# A nanobody against a histidine kinase domain

The target is a signal transduction histidine kinase dimerisation/phosphoacceptor domain-containing protein from unclassified Acidobacteriota: MTQHVRGDPSLDKDDQMATSTGTAEESDLIHRLKNYICIICGFCELLIAESAEDDPRRADLAEIHKAAQAAMAMMPDVANRMR

The starting binder is a 122-residue nanobody: QVQLQESGGGLVQAGGSLRLSCAASGNISSMNVMGWYRQAPGKEREFVAGITRGGYPTYADSVKGRFTISRDNAKNTVYLQMNSLKPEDTAVYYCAVGKRPSLEDPEDVDYWGQGTQVTVSS

A model of the two together, with the target as the first chain:
Amino acid sequence: MTQHVRGDPSLDKDDQMATSTGTAEESDLIHRLKNYICIICGFCELLIAESAEDDPRRADLAEIHKAAQAAMAMMPDVANRMR
Amino acid sequence: QVQLQESGGGLVQAGGSLRLSCAASGNISSMNVMGWYRQAPGKEREFVAGITRGGYPTYADSVKGRFTISRDNAKNTVYLQMNSLKPEDTAVYYCAVGKRPSLEDPEDVDYWGQGTQVTVSS
């Protein structure tokens, strides 16, 4: 069951009075972050494919793409910490 | 100039699984994203999932964790593995392709399939 209730009970138990919503929203937030990162990666791919080989912006697009991939690679750890 | 052929729809019990396929042919070299929309009776057509040529997927909130999109670029075919199906998933499922890497706006869809019916009985 994928109930997107937020909460990380290991961080601060007293502030968990909003816990009934915390864990689900954090799961929903991770899902939405993954979607945004995938969209960023998709546009980076498109823009690189459309650019000329000597376009000075290709290196910047590659750096943006690399940063987005790194953010995606962090999502399992972030999701685990927000449990 | 793009033809889309969906398959894999049908009738399934709640909790069951189906796998949809859509093969694209024609002038597809400029098509980046392939994916799926669905339309239930009396509702607007809604985005389900999309995947870029590079393999970057996106999913609607209602299907996350249950559906998995994948593609085979050599066959120009997109797949939707639908697990843990619910009666609310009952709809006509439309293959969608576009030049832009996002299908979440239906105006970015360049070509639509004819649709395949998925019916989930309780």

The site is largely helical. The binder's CDR2 loop lies along the target from His31 to Glu45 and reaches across to His65 and Gln69, while CDR3 covers Gly42, Phe43 and Leu46. The binder's framework residues Asp61 and Lys64 form salt bridges with target Arg32 and Asp28, respectively.

All structures and outcomes here are computed, not measured. Numbering is sequential along each chain and follows no antibody scheme. Each design is made from, and compared with, the best so far, called the working design.

## CDR3 at the hydrophobic patch

K99R+R100V+P101F alters binder Lys99, which grazes target Leu46; Arg100, which rests on Phe43; and Pro101, which covers Gly42, Phe43 and Leu46. If these edits are made, the binder is predicted to bind far worse. No reliable bound arrangement emerges, and the loss cannot be assigned to any one edit.

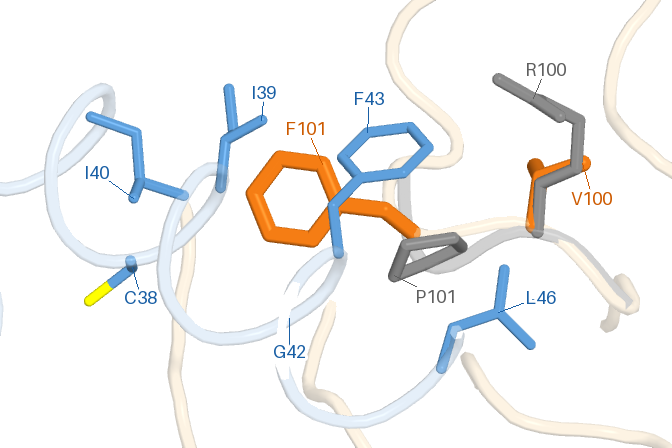
R100V and P101F overlaid on the earlier pose near target Gly42, Phe43 and Leu46, with old side chains gray, new ones orange and target residues blue. Only one of the repeated predictions is pictured each time, with dashes for its possible hydrogen bonds; the description keeps to bonds found in a majority of the models.

## CDR2 along the helices

G54L adds a side chain to binder Gly54, which only brushes target Glu45. Once it is made, the modelled interaction is severely undermined. The binder cannot be placed with confidence, so no contacts explain the result.

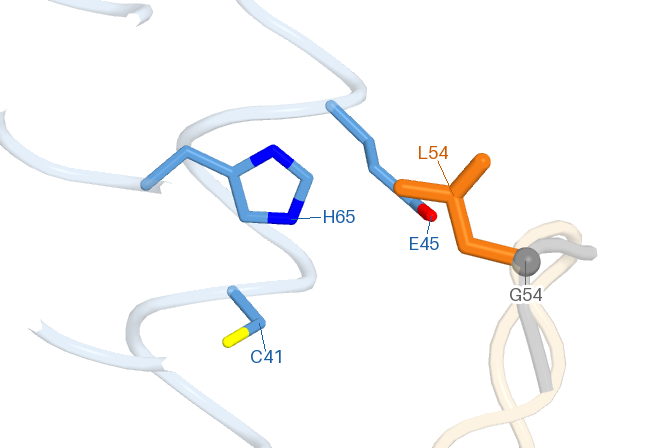
G54L overlaid on the earlier pose near target Cys41, Glu45 and His65.

Y56Q replaces binder Tyr56, which lies against target Cys38, Cys41 and Glu45 and hydrogen-bonds to His65 and Gln69. In this mutant, predicted binding is greatly diminished, and the pose is uncertain. Glutamine can form hydrogen bonds, but probably lacks the reach and flat packing surface of tyrosine.

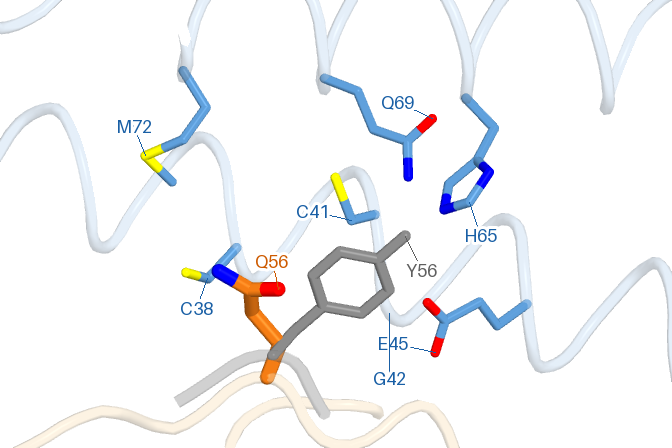
Y56Q among target Cys38, Cys41, Glu45, His65 and Gln69.

Y59T shortens binder Tyr59, whose backbone hydrogen-bonds to target His31 and Asn35. Following this edit, the target is expected to be bound better than by the working design. Thr59 keeps those backbone bonds and adds a hydrogen bond to His31, plausibly because its hydroxyl sits close to the main chain. Y59T is carried forward.

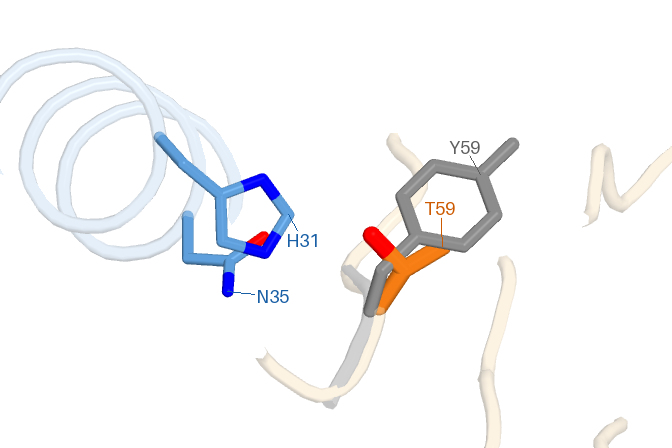
Y59T beside target His31 and Asn35, with the old binder overlaid on the new pose.

T52N+Y56Q+T58V combines the replacement of binder Tyr56 with edits at Thr52, which skims target Gly42 and Glu45, and Thr58, which lies against Asn35 and Ile39. The combination badly hurts predicted binding and yields no dependable pose. Y56Q alone could account for this, so little is learned about its companions.

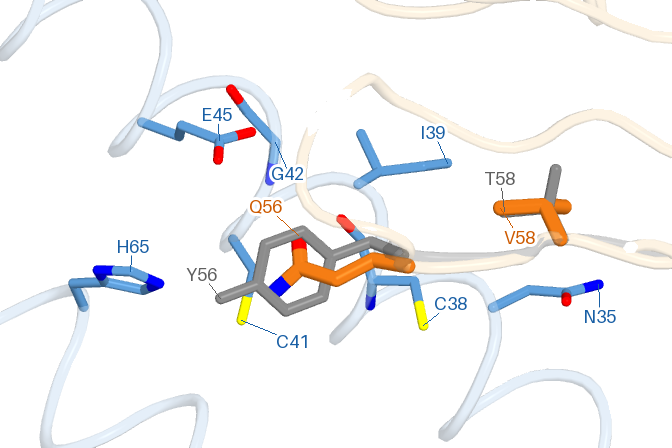
Y56Q and T58V overlaid on the earlier pose near target Asn35, Cys38, Ile39 and His65.

## Around target Gly42 and Phe43

R100Q removes the charge of binder Arg100, which leans on target Phe43. If it is made, the binder is expected to bind far worse. Gln100 hardly reaches the ring, the pose shifts, and binder Thr58 loses its packing against target Ile39. Arginine's long chain and flat guanidinium group probably suit an aromatic surface better than the shorter amide does.

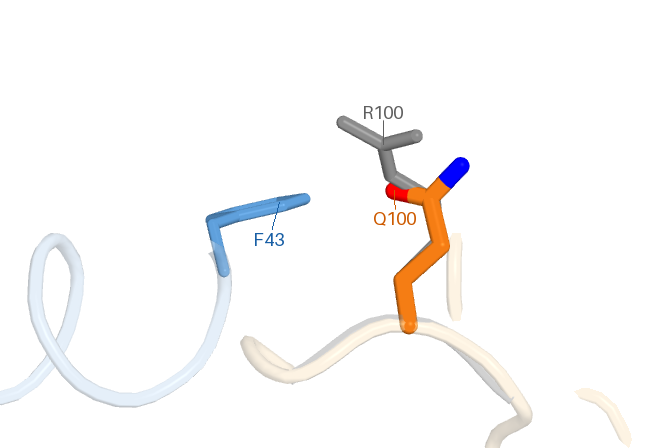
R100Q beside target Phe43, with the old binder overlaid on the new pose.

P101E puts an acid in place of binder Pro101, over target Gly42, Phe43 and Leu46. Once it is made, the computed interaction is sharply weakened, with no trustworthy pose. A likely cost is stripping water from a carboxylate against a nonpolar patch, along with losing proline's rigidity.

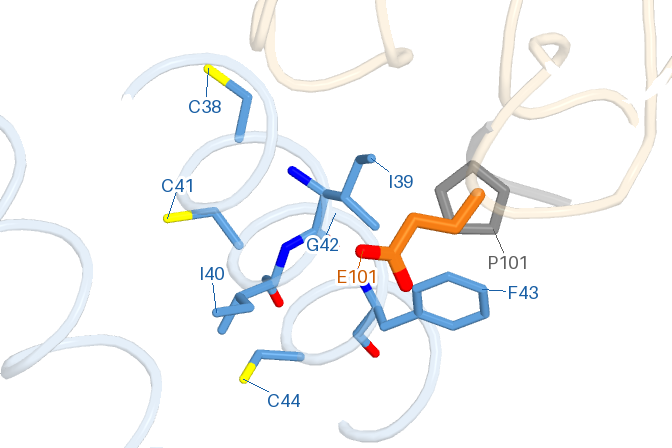
P101E overlaid on the earlier pose near target Ile39, Gly42 and Phe43.

P101F offers the same patch an aromatic ring in place of the proline. This mutant's predicted binding is greatly diminished, and its placement is unresolved. Hydrophobicity alone seems insufficient: proline's compact shape or its restraint of the loop probably matters.

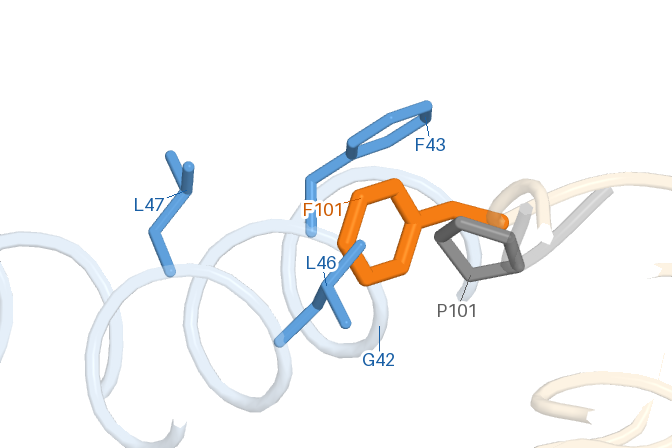
P101F overlaid on the earlier pose near target Gly42, Phe43 and Leu46.

T52M lengthens binder Thr52, in faint contact with target Gly42 and Glu45. Following this edit, the target is predicted to be bound worse. Met52 settles against Gly42, but binder Tyr56 loses its hydrogen bond to target Gln69, suggesting that the added bulk disturbs a more valuable neighbour.

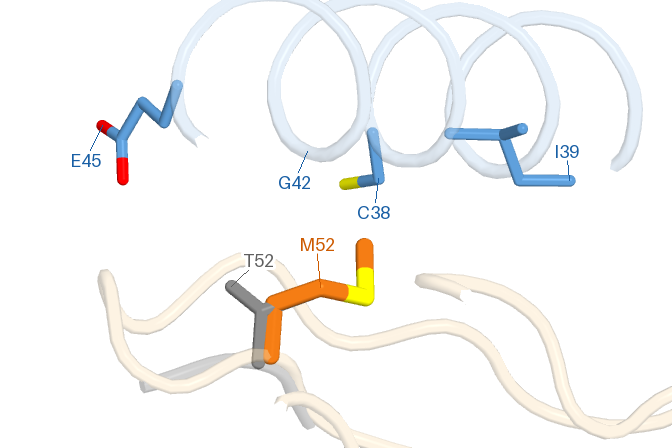
T52M near target Gly42 and Glu45.

S102N gives an amide to binder Ser102, which only grazes target Ile39. The change helps binding in the model. Asn102 lies against target Phe43, while binder Lys99 gains packing against Leu46 and a salt bridge with Glu50. The benefit may therefore come from better seating of the whole loop. S102N joins Y59T in the working design.

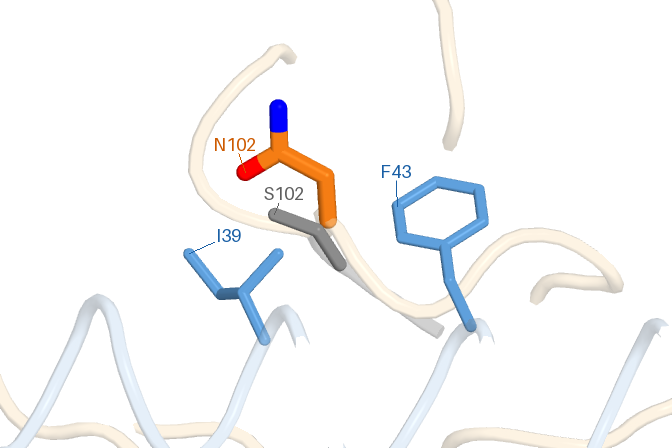
S102N near target Ile39 and Phe43.

R100Q is now made with binder Arg100 and Asn102 both resting on target Phe43. With this edit, the binder is predicted to bind far worse. Gln100 again makes scant contact, binder Lys99 loses its hold on target Leu46 and Glu50, and binder Thr59 loses its added bond to His31. Asn102 apparently cannot stand in for the arginine.

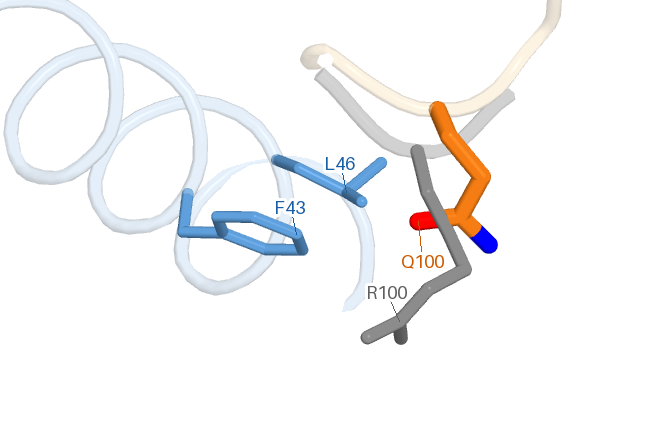
R100Q near target Phe43 and Leu46.

## The margins near target Ile39 and Glu45

E104M makes binder Glu104 nonpolar where it brushes target Asn35 and Ile39. Once it is made, the modelled interaction stays about as in the working design. Met104 only skims Ile39, although binder Asn102 now packs against that residue. Position 104 seems too peripheral to matter much, and the edit is not kept.

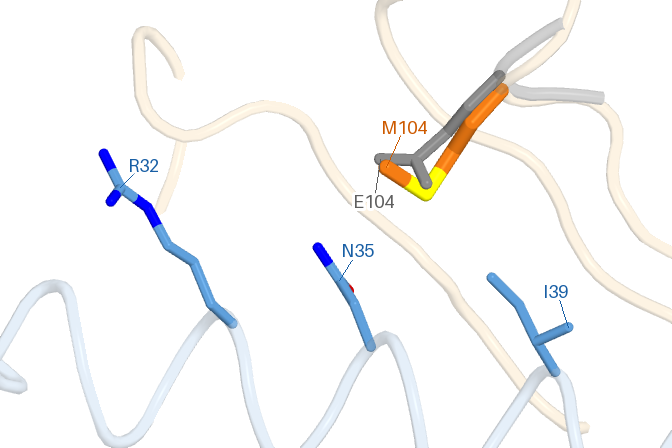
E104M near target Arg32, Asn35 and Ile39.

G54L returns in a working design where the backbone of binder Gly54 hydrogen-bonds to target Glu45. In this mutant, predicted binding is roughly preserved. Leu54 keeps the bond and lies against Glu45, and the backbone of binder Arg53 also bonds to it, but binder Tyr56 loses its packing there. These changes may cancel, and the edit is set aside. Its earlier large penalty suggests that its effect depends on the rest of the binder.

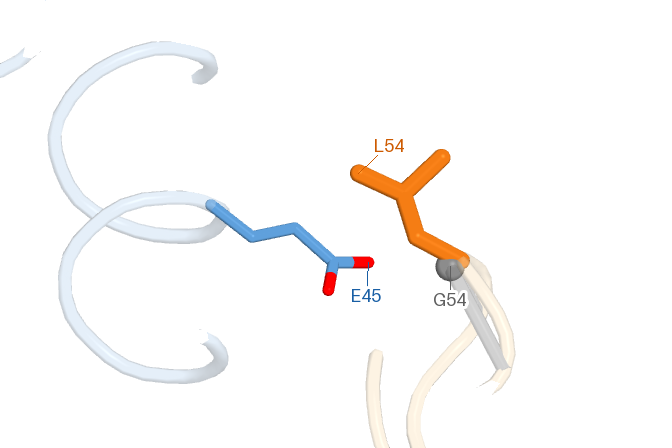
G54L beside target Glu45, with the old binder overlaid on the new pose.

R53L replaces binder Arg53, which has no lasting contact with the target. Following this edit, the target is expected to be bound about as well as before. Leu53 merely brushes target Glu45, so neither side chain appears to contribute much. Arg53 stays.

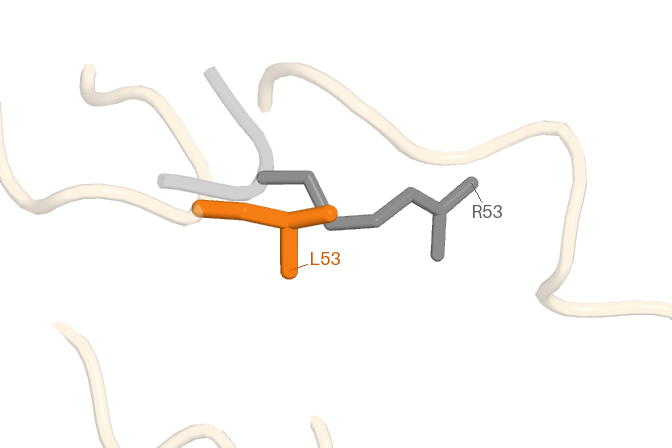
R53L, with no target residue close enough to be drawn.

## The central face, from target Asn35 to Leu46

P101Q places a neutral amide at binder Pro101, which now rests on target Gly42 and Phe43. The change badly hurts predicted binding. Gln101 touches both and reaches Leu46; binder Tyr56 gains a hydrogen bond to target Glu45, and Asn102 gains packing against Ile39. However, binder Lys99 loses Leu46 and its salt bridge with Glu50. As with glutamate and phenylalanine, a larger residue without proline's constraint probably fails to hold the loop's shape.

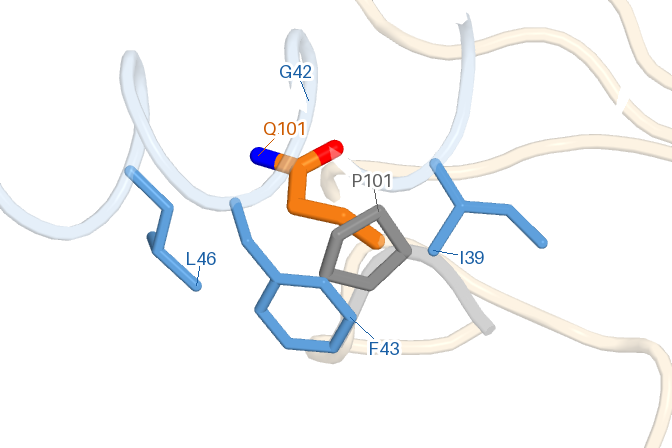
P101Q near target Gly42, Phe43 and Leu46.

T58D introduces a charge at binder Thr58, which sits against target Asn35 and Ile39. If it is made, the binder is expected to bind far worse, and no convincing pose is found. Threonine's methyl group plausibly suits Ile39, whereas a carboxylate would be poorly solvated there.

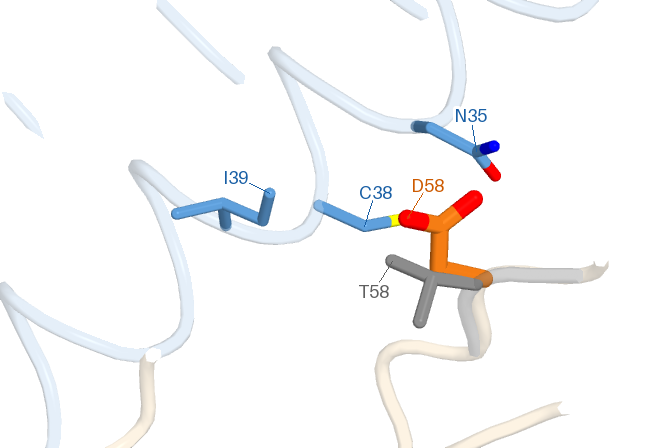
T58D overlaid on the earlier pose near target Asn35, Cys38 and Ile39.

T52Y sets a ring at binder Thr52, lightly touching target Gly42 and Glu45. Once it is made, the computed interaction is weakened. Tyr52 presses on both residues, binder Tyr56 gains packing against Gly42 and a bond to Glu45, and Asn102 meets target Ile39. Yet binder Lys99 leaves Leu46, and Tyr56 loses its bond to Gln69, just as with methionine. Bulk at position 52 seems to buy contacts at the expense of better ones.

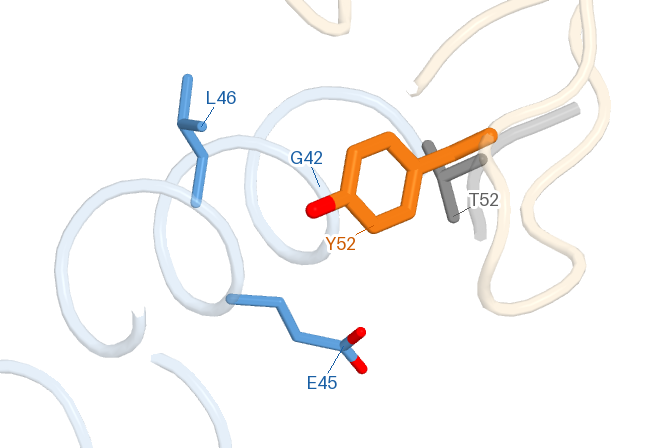
T52Y near target Gly42, Glu45 and Leu46.

Y56F removes the hydroxyl from binder Tyr56, which lies against target Cys38, Cys41, Glu45 and His65 and hydrogen-bonds to His65 and Gln69. The mutant's predicted binding is diminished. Phe56 keeps the packing and touches Gln69, and binder Thr52 closes on target Gly42, but the hydrogen bonds are gone. Together with the larger loss from glutamine, this suggests that both ring and hydroxyl contribute.

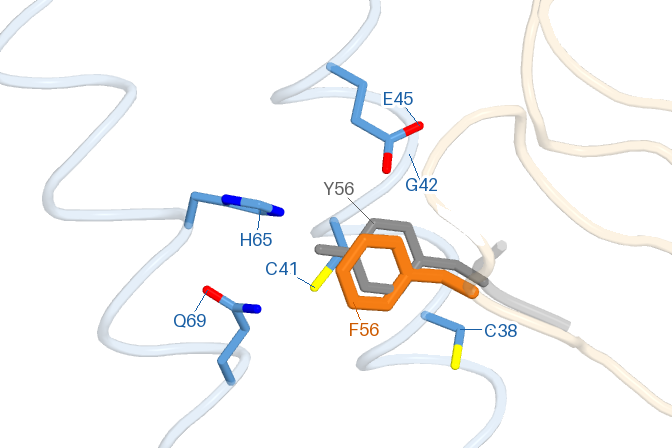
Y56F among target Cys38, Cys41, Glu45, His65 and Gln69.

## The CDR2 turn and outer CDR3

G54L+D105R+D108E alters binder Gly54, bonded through its backbone to target Glu45, and binder Asp105 and Asp108, neither in sustained contact with the target. Following these edits, the target is predicted to be bound better than by the working design. Leu54 keeps the backbone bond and takes over the packing against Glu45 from Tyr56, while Arg53 adds its own backbone bond. Arg105 and Glu108 make no lasting contact.

G54L alone gives the same contact changes with no clear gain, so they do not explain the improvement. Reduced negative charge or an altered CDR3 shape might contribute, but neither CDR3 edit is tested alone. All three edits are kept.

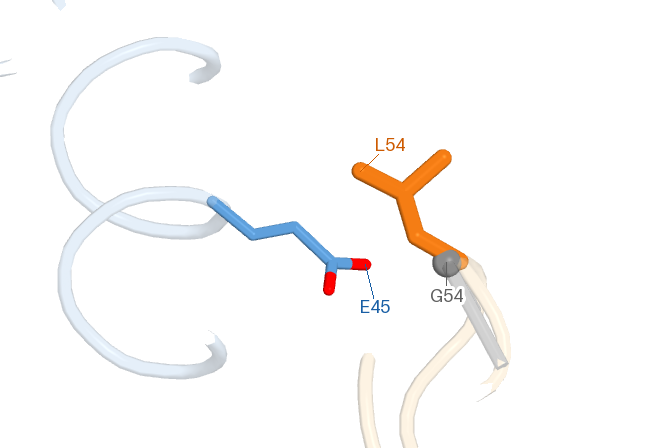
G54L beside target Glu45.

## The whole interface

The best design carries G54L+Y59T+S102N+D105R+D108E. It is predicted to bind far better than the starting nanobody, and its interface is modelled with confidence.

Its sequence is: QVQLQESGGGLVQAGGSLRLSCAASGNISSMNVMGWYRQAPGKEREFVAGITRLGYPTTADSVKGRFTISRDNAKNTVYLQMNSLKPEDTAVYYCAVGKRPNLERPEEVDYWGQGTQVTVSS

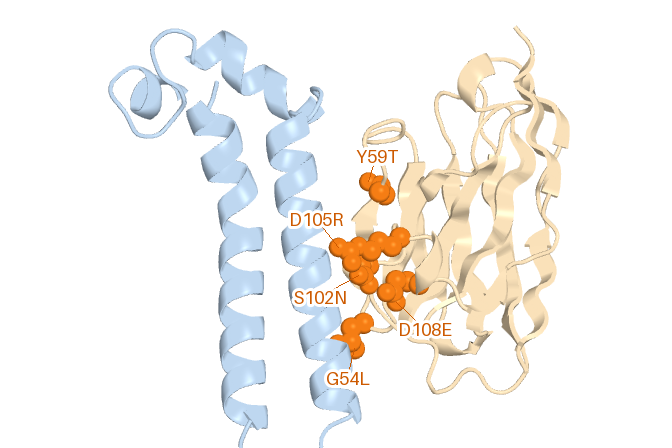
The final complex, with the target pale blue, the binder pale orange and side chains that differ from the start as orange spheres.

In CDR2, the predictions favor tyrosine at binder position 56, with its ring against target Cys38 and Cys41 and its hydroxyl within reach of His65 and Gln69. They favor threonine at 52, at 58 against target Asn35 and Ile39, and at 59 beside His31. The framework salt bridges from Asp61 and Lys64 persist, although no edit tests them.

In CDR3, they favor surrounding target Phe43 with a long arginine at 100, a compact, rigid proline at 101 and an asparagine at 102, leaving binder Lys99 placed to meet Leu46 and Glu50. Binder positions 53 and 104 tolerate the nonpolar replacements tried, while leucine at 54 depends on context.

The changes to avoid, on these predictions, are bulk at 52, loss of the ring or hydroxyl at 56, an acid at 58, a shorter neutral side chain at 100 and replacement of Pro101. Added contacts do not improve modelled binding here when they cost Tyr56 its bond to target Gln69 or Lys99 its salt bridge with Glu50.